# An antibody Fv against the sor2 carrier domain

The binder covers a patch of helices and loops where exposed hydrophobic side chains sit among acidic residues and accessible backbone groups. This surface belongs to the carrier domain of the non-reducing polyketide synthase sor2 from Hypocrea jecorina. All structures and binding outcomes here are predictions, with no affinity measurements behind them.

Target: EELWLRLRPVLADISGLEPEEIQPTDALADIGIDSLMGMEMAREVETTFNCTVEQSELLSIVDVPGILKFLQSTL

Starting Fv: VH: QVQLQESGPGLVKPSETLSLTCTVSGFSVSDYLLHWVRQAPGKGLEWLGVILRGGDTYYNTPFTSRLTISVDTSKNQFSLKLSSVTAADTAVYYCARQRRGAIDHWGQGTLVTVSS VL: EIVLTQSPDFQSVTPKEKVTITCRASQSVRKYLHWYQQKPDQSPKLLIKHVSTLESGIPSRFSGSGSGTDFTLTINSLEAEDAATYYCQQNAHPVLTFGQGTKLEIK

Structure prediction before any mutation:
């Protein structure tokens, strides 16, 4: 819940969508975040949450629930 | 109006560096992923590379040692340099913008011929 | 590298008929598959993004379908202005690739 409030602006910045257009259940492809944008997203997540995102983790994450689960397990 | 326009020399000698500039209007070069794509005469589209909003670049595998993409935010331009060119680099070169995961605007393209 | 193979390479078509172009990926690209139209001597133009979403201003006779590795572009009632080369493109992998193109000509 608190992670979602901090993550949503990151996804909006990367995708170019308004925060209201992004739901915590969205697939990344459905909000237009492809692999290159995913690399940008990972860097912004690292900065925002003071964490490290491994390339193998990045490649396996396909939706917002996956990002939230990663953050819950890492922070 | 979103517009992209390629400019640069149309003729480049073998072994020299091909240099092109894309001037954009209607958006800031810092806000979108920006691509270069080329098309040899009578052939298909070939992706060359991209510059991300943070400045990182990714290049198609055959070009990693020869290609540089850069951005000049103050001029609202981004550029391509391709070193050590041969006749195989003769093509129409397009600059293009990515929005919401797809390339939504293309420049009109510029033909670059590599010939002595 | 993800190879996109289009079929057919070339098709001579009659106006008002249905035309189907396929794109097959060498590995799953999920929904990261887009279609472009390039008319003679023009720049490519985005038609369909993410498999099936029509870009603004594209006529509804164009549609896309598929998932994973097999994708289809359909023109339901061909018009003369649809004579062009069509390309699929994926960005599921950081190295973007295009299909080799499908050229449509009017009979």
């Amino acid at each position: 819940e608190e992670l979602w409030l901090r993550l949503r602006p990151v996804l909006a910045d990367i995708s170019g969508l308004e925060p209201e257009e992004i739901q915590p259940t969205d697939a990344l492809a459905d909000i237009g975040i492809d692999s290159l944008m995913g690399m940008e997203m990972a860097r912004e997540v690292e900065t925002t949450f003071n964490c490290t995102v491994e390339q193998s983790e990045l490649l396996s994450i396909v939706d917002v629930p996956g990002i939230l689960k990663f953050l819950q397990s890492t922070l | 109006q979103v517009q992209l326009q390629e400019s640069g020399p149309g003729l480049v000698k073998p072994s020299e560096t091909l240099s092109l500039t894309c001037t954009v209007s209607g958006f800031s070069v810092s806000d979108y992923l920006l691509h270069w794509v080329r098309q040899a005469p009578g052939k298909g589209l070939e992706w060359l590379g991209v510059i991300l909003r943070g400045g990182d670049t990714y290049y198609n595998t055959p070009f990693t040692s020869r290609l540089t993409i850069s951005v000049d935010t103050s001029k609202n331009q981004f550029s391509l340099k391709l070193s050590s060119v041969t006749a195989a680099d003769t093509a129409v070169y397009y600059c293009a913008r990515q929005r919401r995961g797809a390339i939504d605007h293309w420049g009109q393209g510029t033909l670059v011929t590599v010939s002595s | 590298e993800i190879v996109l193979t289009q079929s057919p390479d070339f098709q001579s078509v009659t106006p008002k008929e249905k035309v189907t172009i396929t794109c097959r990926a060498s590995q799953s690209v999920r929904k990261y598959l887009h279609w472009y139209q390039q008319k003679p001597d023009q720049s490519p133009k985005l038609l369909i993004k993410h498999v099936s979403t029509l870009e603004s201003g594209i006529p509804s006779r164009f549609s896309g379908s598929g998932s994973g590795t097999d994708f289809t572009l359909t023109i339901n009632s061909l018009e003369a202005e649809d004579a062009a080369t069509y390309y699929c493109q994926q960005n599921a992998h950081p190295v973007l690739t295009f299909g080799q193109g499908t050229k449509l000509e009017i009979k």

H: and L: mark the binder's heavy and light chains, and target residues have no prefix. Numbering is sequential along each chain.

Initially, H:L33, H:V50, H:Y58 and L:L96 surround L36. H:R53 pairs with E40, while H:Q98 and L:N91 hydrogen-bond to D34. Each mutant is made from, and compared with, the best design so far, called the reference.

## CDR-H3 and the light chain around G32

The first mutant combines H:R100→H with L:K31→H, and predicted binding is essentially unchanged, so the reference stays. In CDR-H3, the arginine only grazes the target, and its replacement makes no lasting contact. In CDR-L1, a salt bridge to D30 gives way to packing and a backbone hydrogen bond at A29, while L:P94 gains contact with L59. These changes may offset one another.

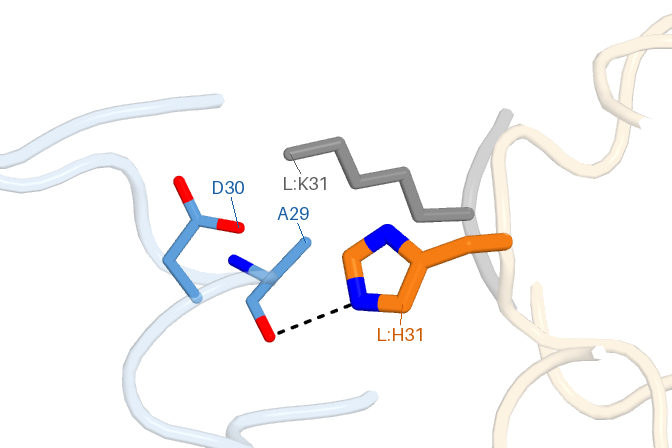
L:K31→H beside A29 and D30, with the old side chain gray, the new one orange and target residues blue. These views use one predicted model apiece and draw its polar contacts as dashes; a bond that most other predictions lack is treated as absent in the text.

With H:A102→Y in CDR-H3, the modelled interaction gets stronger, and this mutant becomes the reference. Neither side chain touches the target consistently, but H:R100 gains a hydrogen bond to the S15 backbone. The tyrosine may act indirectly by positioning the loop.

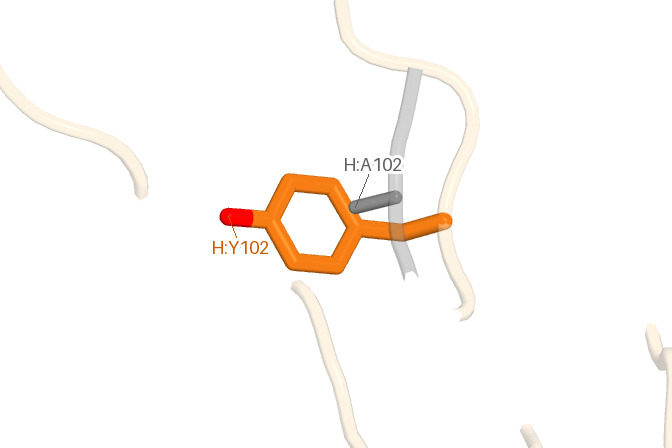
H:A102→Y, with no target residue near enough to draw.

Pairing the reversal H:Y102→A with L:A92→S in CDR-L3 underperforms badly in silico. L:A92 only brushes S35 and L59, yet the mutant cannot be placed reliably on the target. It differs from the starting design by the serine alone, which suggests a cost beyond losing the tyrosine.

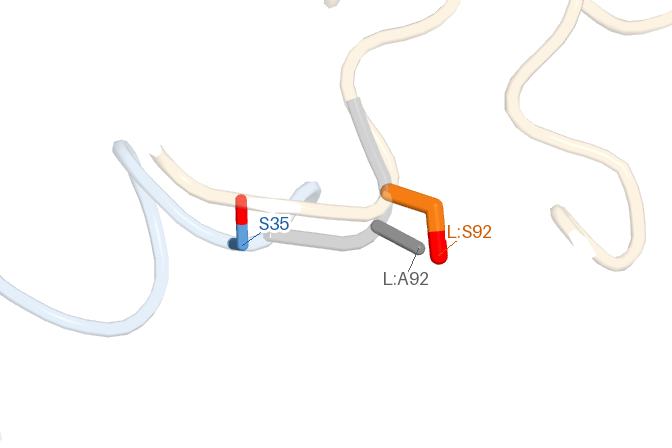
L:A92→S next to S35.

The mutant carrying H:R100→S and H:G101→A is predicted to bind more tightly, and both mutations are kept. Serine hydrogen-bonds to the G32 backbone, replacing arginine's contacts with S15 and L17. Alanine trades glycine's backbone bond to G32 for packing against G32 and D34, and L:Y32 gains a bond to the A29 backbone. Small side chains seem to suit this target loop, though neither mutation can be credited alone.

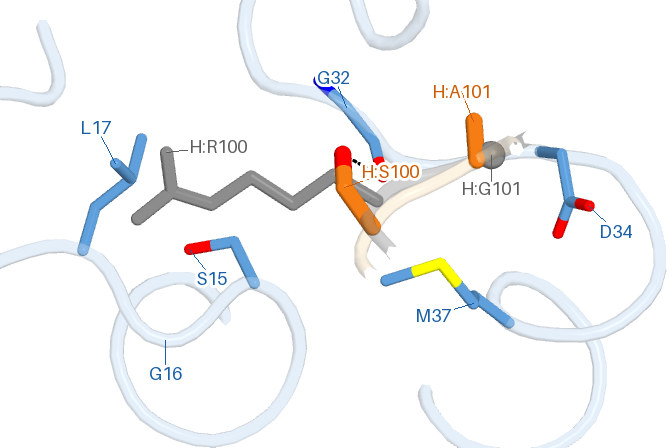
H:R100→S and H:G101→A, with S15, L17, G32 and D34 among the target residues shown.

## CDR-H2 and the helix from L36 to E40

H:L52→K weakens the modelled interaction. Lysine rests against E40, as leucine does, but forms no salt bridge. It may pay to shed water from its charged group without gaining a partner.

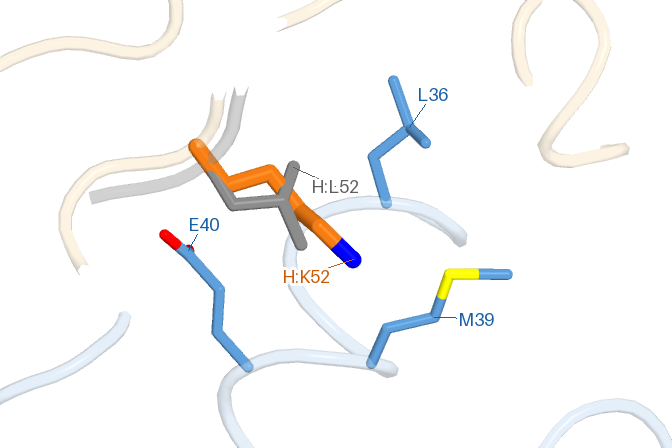
H:L52→K beside L36, M39 and E40.

Together, H:L52→Y and H:R53→T give a mutant predicted to bind much more weakly, with no dependable binding geometry. In the reference, both positions contact E40, and the arginine supplies a salt bridge to it plus a hydrogen bond to the I14 backbone. Threonine lacks that charge and reach, and tyrosine may crowd the helix, but their effects cannot be separated.

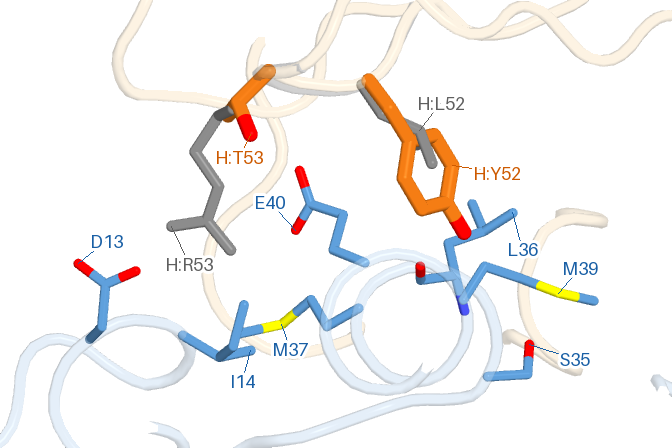
H:L52→Y and H:R53→T overlaid on the reference pose, near I14, L36, M39 and E40.

H:Y58→D underperforms by a wide margin in silico. Tyrosine lies against L36 and M39, whereas aspartate reaches only M39. Elsewhere, H:S100 and H:A101 lose contacts with G32, and L:H93 loses its bond to S35, although H:L52 gains M39 and L:N91 gains a backbone bond to S35. A short, charged side chain is probably a poor cover for this hydrophobic patch.

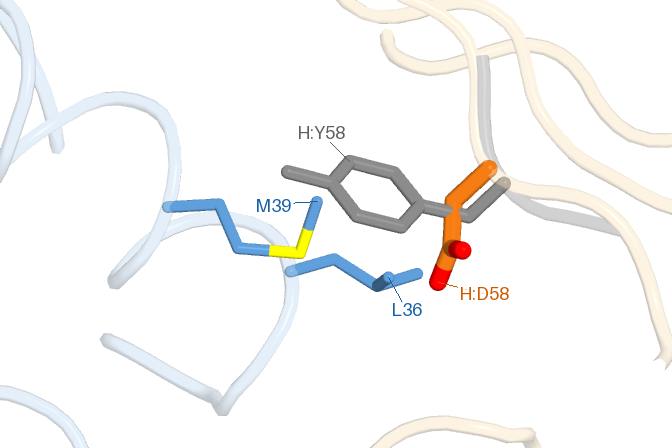
H:Y58→D beside L36 and M39.

When H:L52→Y is combined with L:A92→L, the modelled interaction gets far weaker, and no convincing complex emerges. Both mutations add bulk, one against E40 and the other at the edge of S35. Crowding at either site could be responsible.

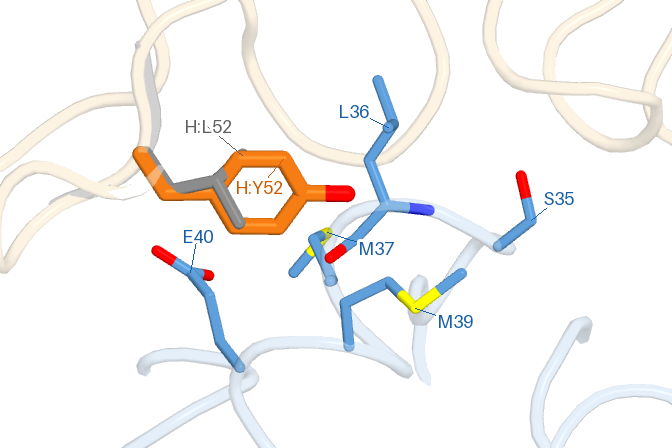
H:L52→Y overlaid on the reference pose, near S35, L36, M37, M39 and E40.

The H:V50→L mutant is predicted to bind far more weakly. Valine touches L36 directly, and with leucine the Fv finds no reliable position. Both residues are hydrophobic, so the likely problem is size or branching in a snug space.

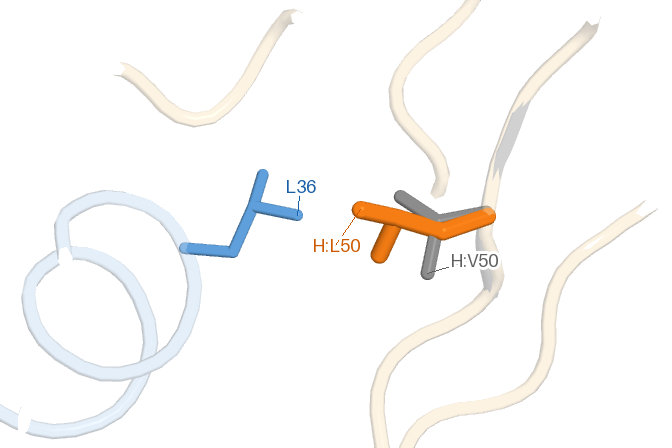
H:V50→L overlaid on the reference pose, next to L36.

## The CDR3 loops around D34 and S35

Introducing H:A101→Y with L:A92→S greatly weakens the modelled interaction and leaves the binding geometry uncertain. H:A101 fits against G32 and D34, where an aromatic ring may have no room. The serine near S35 could also contribute.

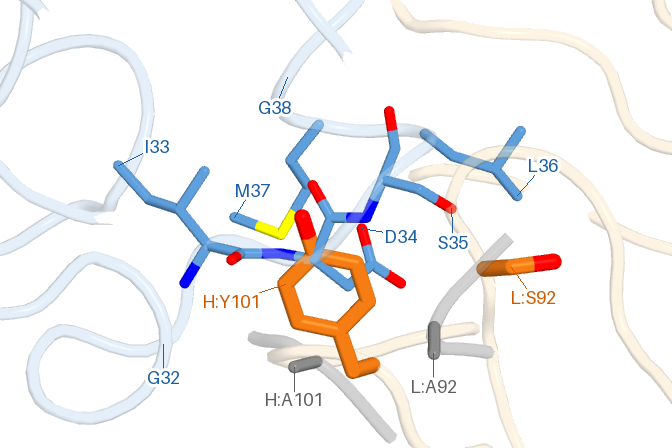
H:A101→Y and L:A92→S overlaid on the reference pose, along target residues G32 to G38.

H:S100→E with L:A92→S underperforms in silico. Glutamate loses the hydrogen bond to G32 and only skims S15, G32 and M37, while L:S92 keeps alanine's marginal contact with S35. The lost bond and added negative charge near an acidic surface are plausible causes, but the glutamate is not tested alone.

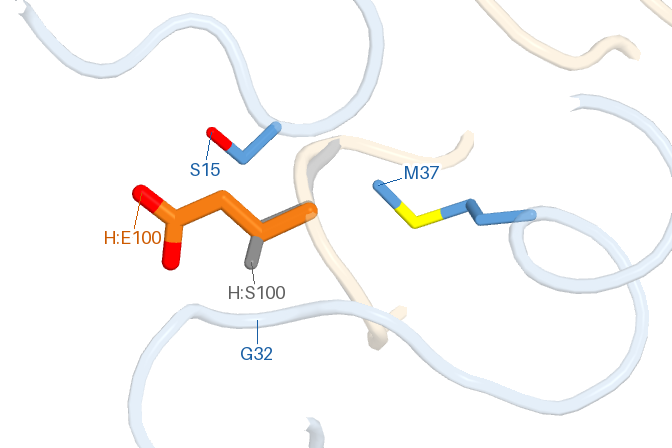
H:S100→E near S15, G32 and M37.

L:Y32→L with L:N91→G outperforms the reference in silico and takes its place. Leucine still lies against A29 and D34, but gives up tyrosine's hydrogen bonds and its contact with I33. Glycine loses asparagine's contacts with D34, keeps the bond to S35 and adds a second, backbone to backbone. Smaller residues may let the main chain settle closer, repaying the lost side-chain bonds.

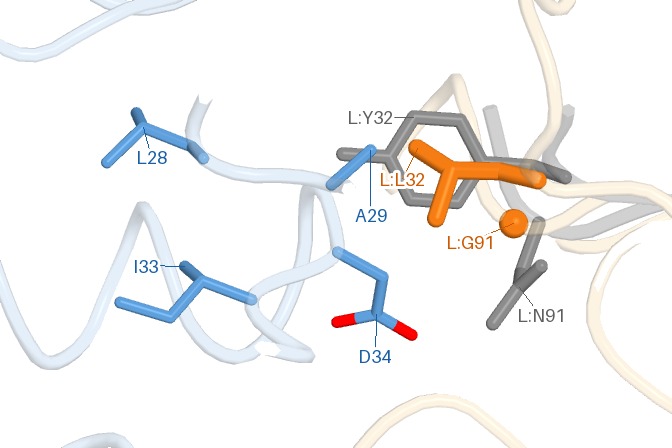
L:Y32→L and L:N91→G beside L28, A29, I33 and D34.

With H:A101→Y alone, the Fv is predicted to bind much more weakly. Alanine's close fit against G32 and D34 gives way to a complex that cannot be modelled with confidence. The tyrosine is therefore sufficient for the loss in this background, probably through its bulk.

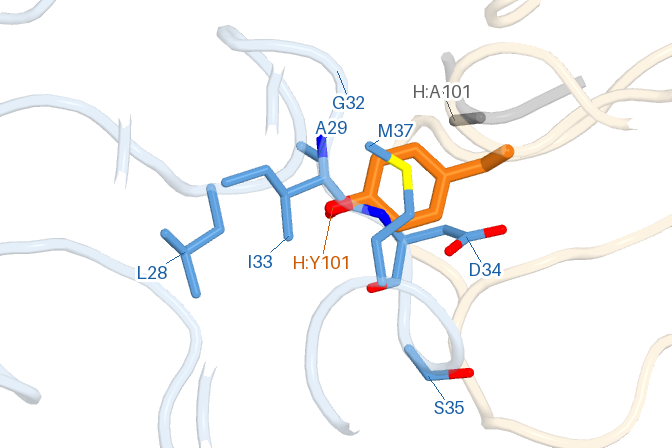
H:A101→Y overlaid on the reference pose, with nearby residues including A29, G32, D34 and M37.

## The flanks of the interface

Combining H:L52→R and L:K31→L makes the modelled interaction far weaker, and no trustworthy pose remains. The mutations remove both the leucine against E40 and the lysine that touches A29 and pairs with D30. Either could matter, although the first mutant loses that salt bridge without a net penalty.

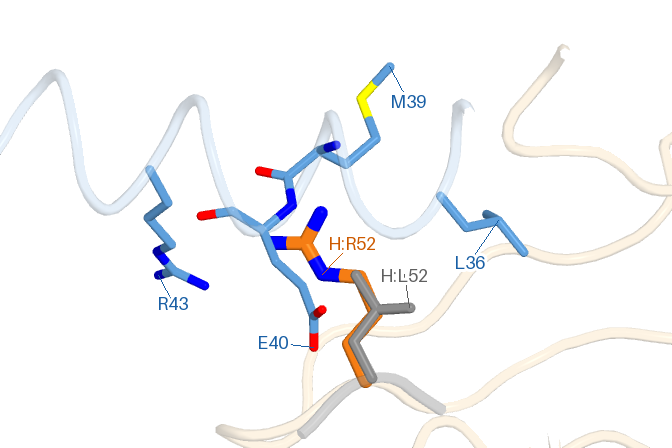
H:L52→R overlaid on the reference pose, near L36, M39, E40 and R43.

In CDR-L1, L:R30→K with L:L32→F underperforms severely in silico. Lysine retains little of arginine's packing against V62, while phenylalanine keeps A29 and D34 and adds I33. These modest contact changes do not explain so large a loss.

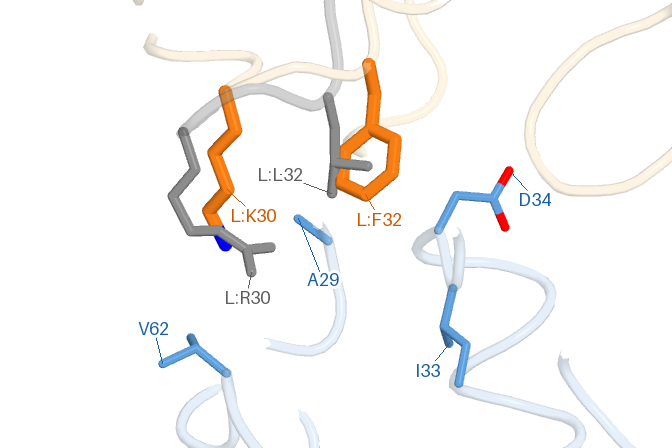
L:R30→K and L:L32→F with A29, I33, D34 and V62.

With L:V51→I in CDR-L2 and L:V95→P in CDR-L3, the Fv is predicted to bind more tightly, and both mutations are carried forward. Neither position makes a lasting target contact before or after. H:R99 gains a hydrogen bond to the I14 backbone, and H:A101 gains one to G32. Meanwhile, H:Y58 loses L36, and the bonds from H:S100 to G32 and L:H93 to S35 disappear. An indirect effect on loop shape is plausible, but the contacts do not settle the cause.

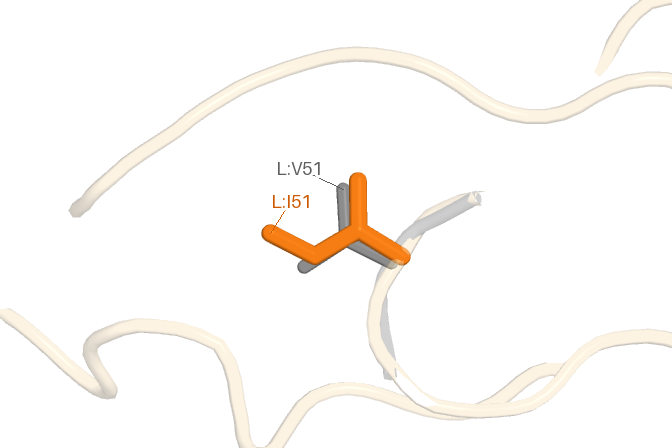
L:V51→I, with no target residue near enough to draw.

## The whole interface

This last mutant is the best design overall and is predicted to bind far more tightly than the start. It carries H:R100→S, H:G101→A, H:A102→Y, L:Y32→L, L:V51→I, L:N91→G and L:V95→P.

Final Fv: VH: QVQLQESGPGLVKPSETLSLTCTVSGFSVSDYLLHWVRQAPGKGLEWLGVILRGGDTYYNTPFTSRLTISVDTSKNQFSLKLSSVTAADTAVYYCARQRSAYIDHWGQGTLVTVSS VL: EIVLTQSPDFQSVTPKEKVTITCRASQSVRKLLHWYQQKPDQSPKLLIKHISTLESGIPSRFSGSGSGTDFTLTINSLEAEDAATYYCQQGAHPPLTFGQGTKLEIK

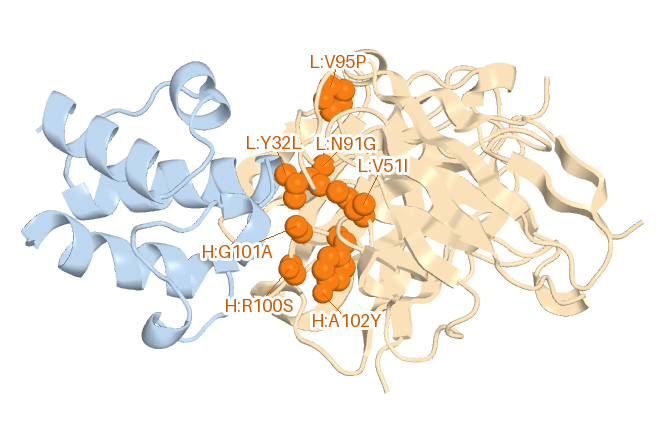
The final complex, with the target pale blue, the binder pale orange and side chains that differ from the start as orange spheres.

The predictions favor a closely fitted hydrophobic cover for L36 and M39, supplied by H:L33, H:V50, H:Y58, L:P94 and L:L96. Around it, H:L52 rests against E40 and L:R30 against V62, while H:R53, H:D56 and L:K31 pair with E40, R43 and D30, respectively.

Along A29 to S35, they favor compact residues and backbone hydrogen bonding: H:S100, H:A101 and L:G91, alongside the aliphatic L:L32 and with H:Q98 as a polar partner for D34. Positions without direct contact also count, as H:Y102 and the pair L:I51 and L:P95 show.

They disfavor leucine in place of H:V50, lysine in place of H:L52, aspartate in place of H:Y58 and tyrosine in place of H:A101. Other replacements of H:L52, and changes to H:R53 or L:A92, also look risky, though that evidence comes from paired mutations.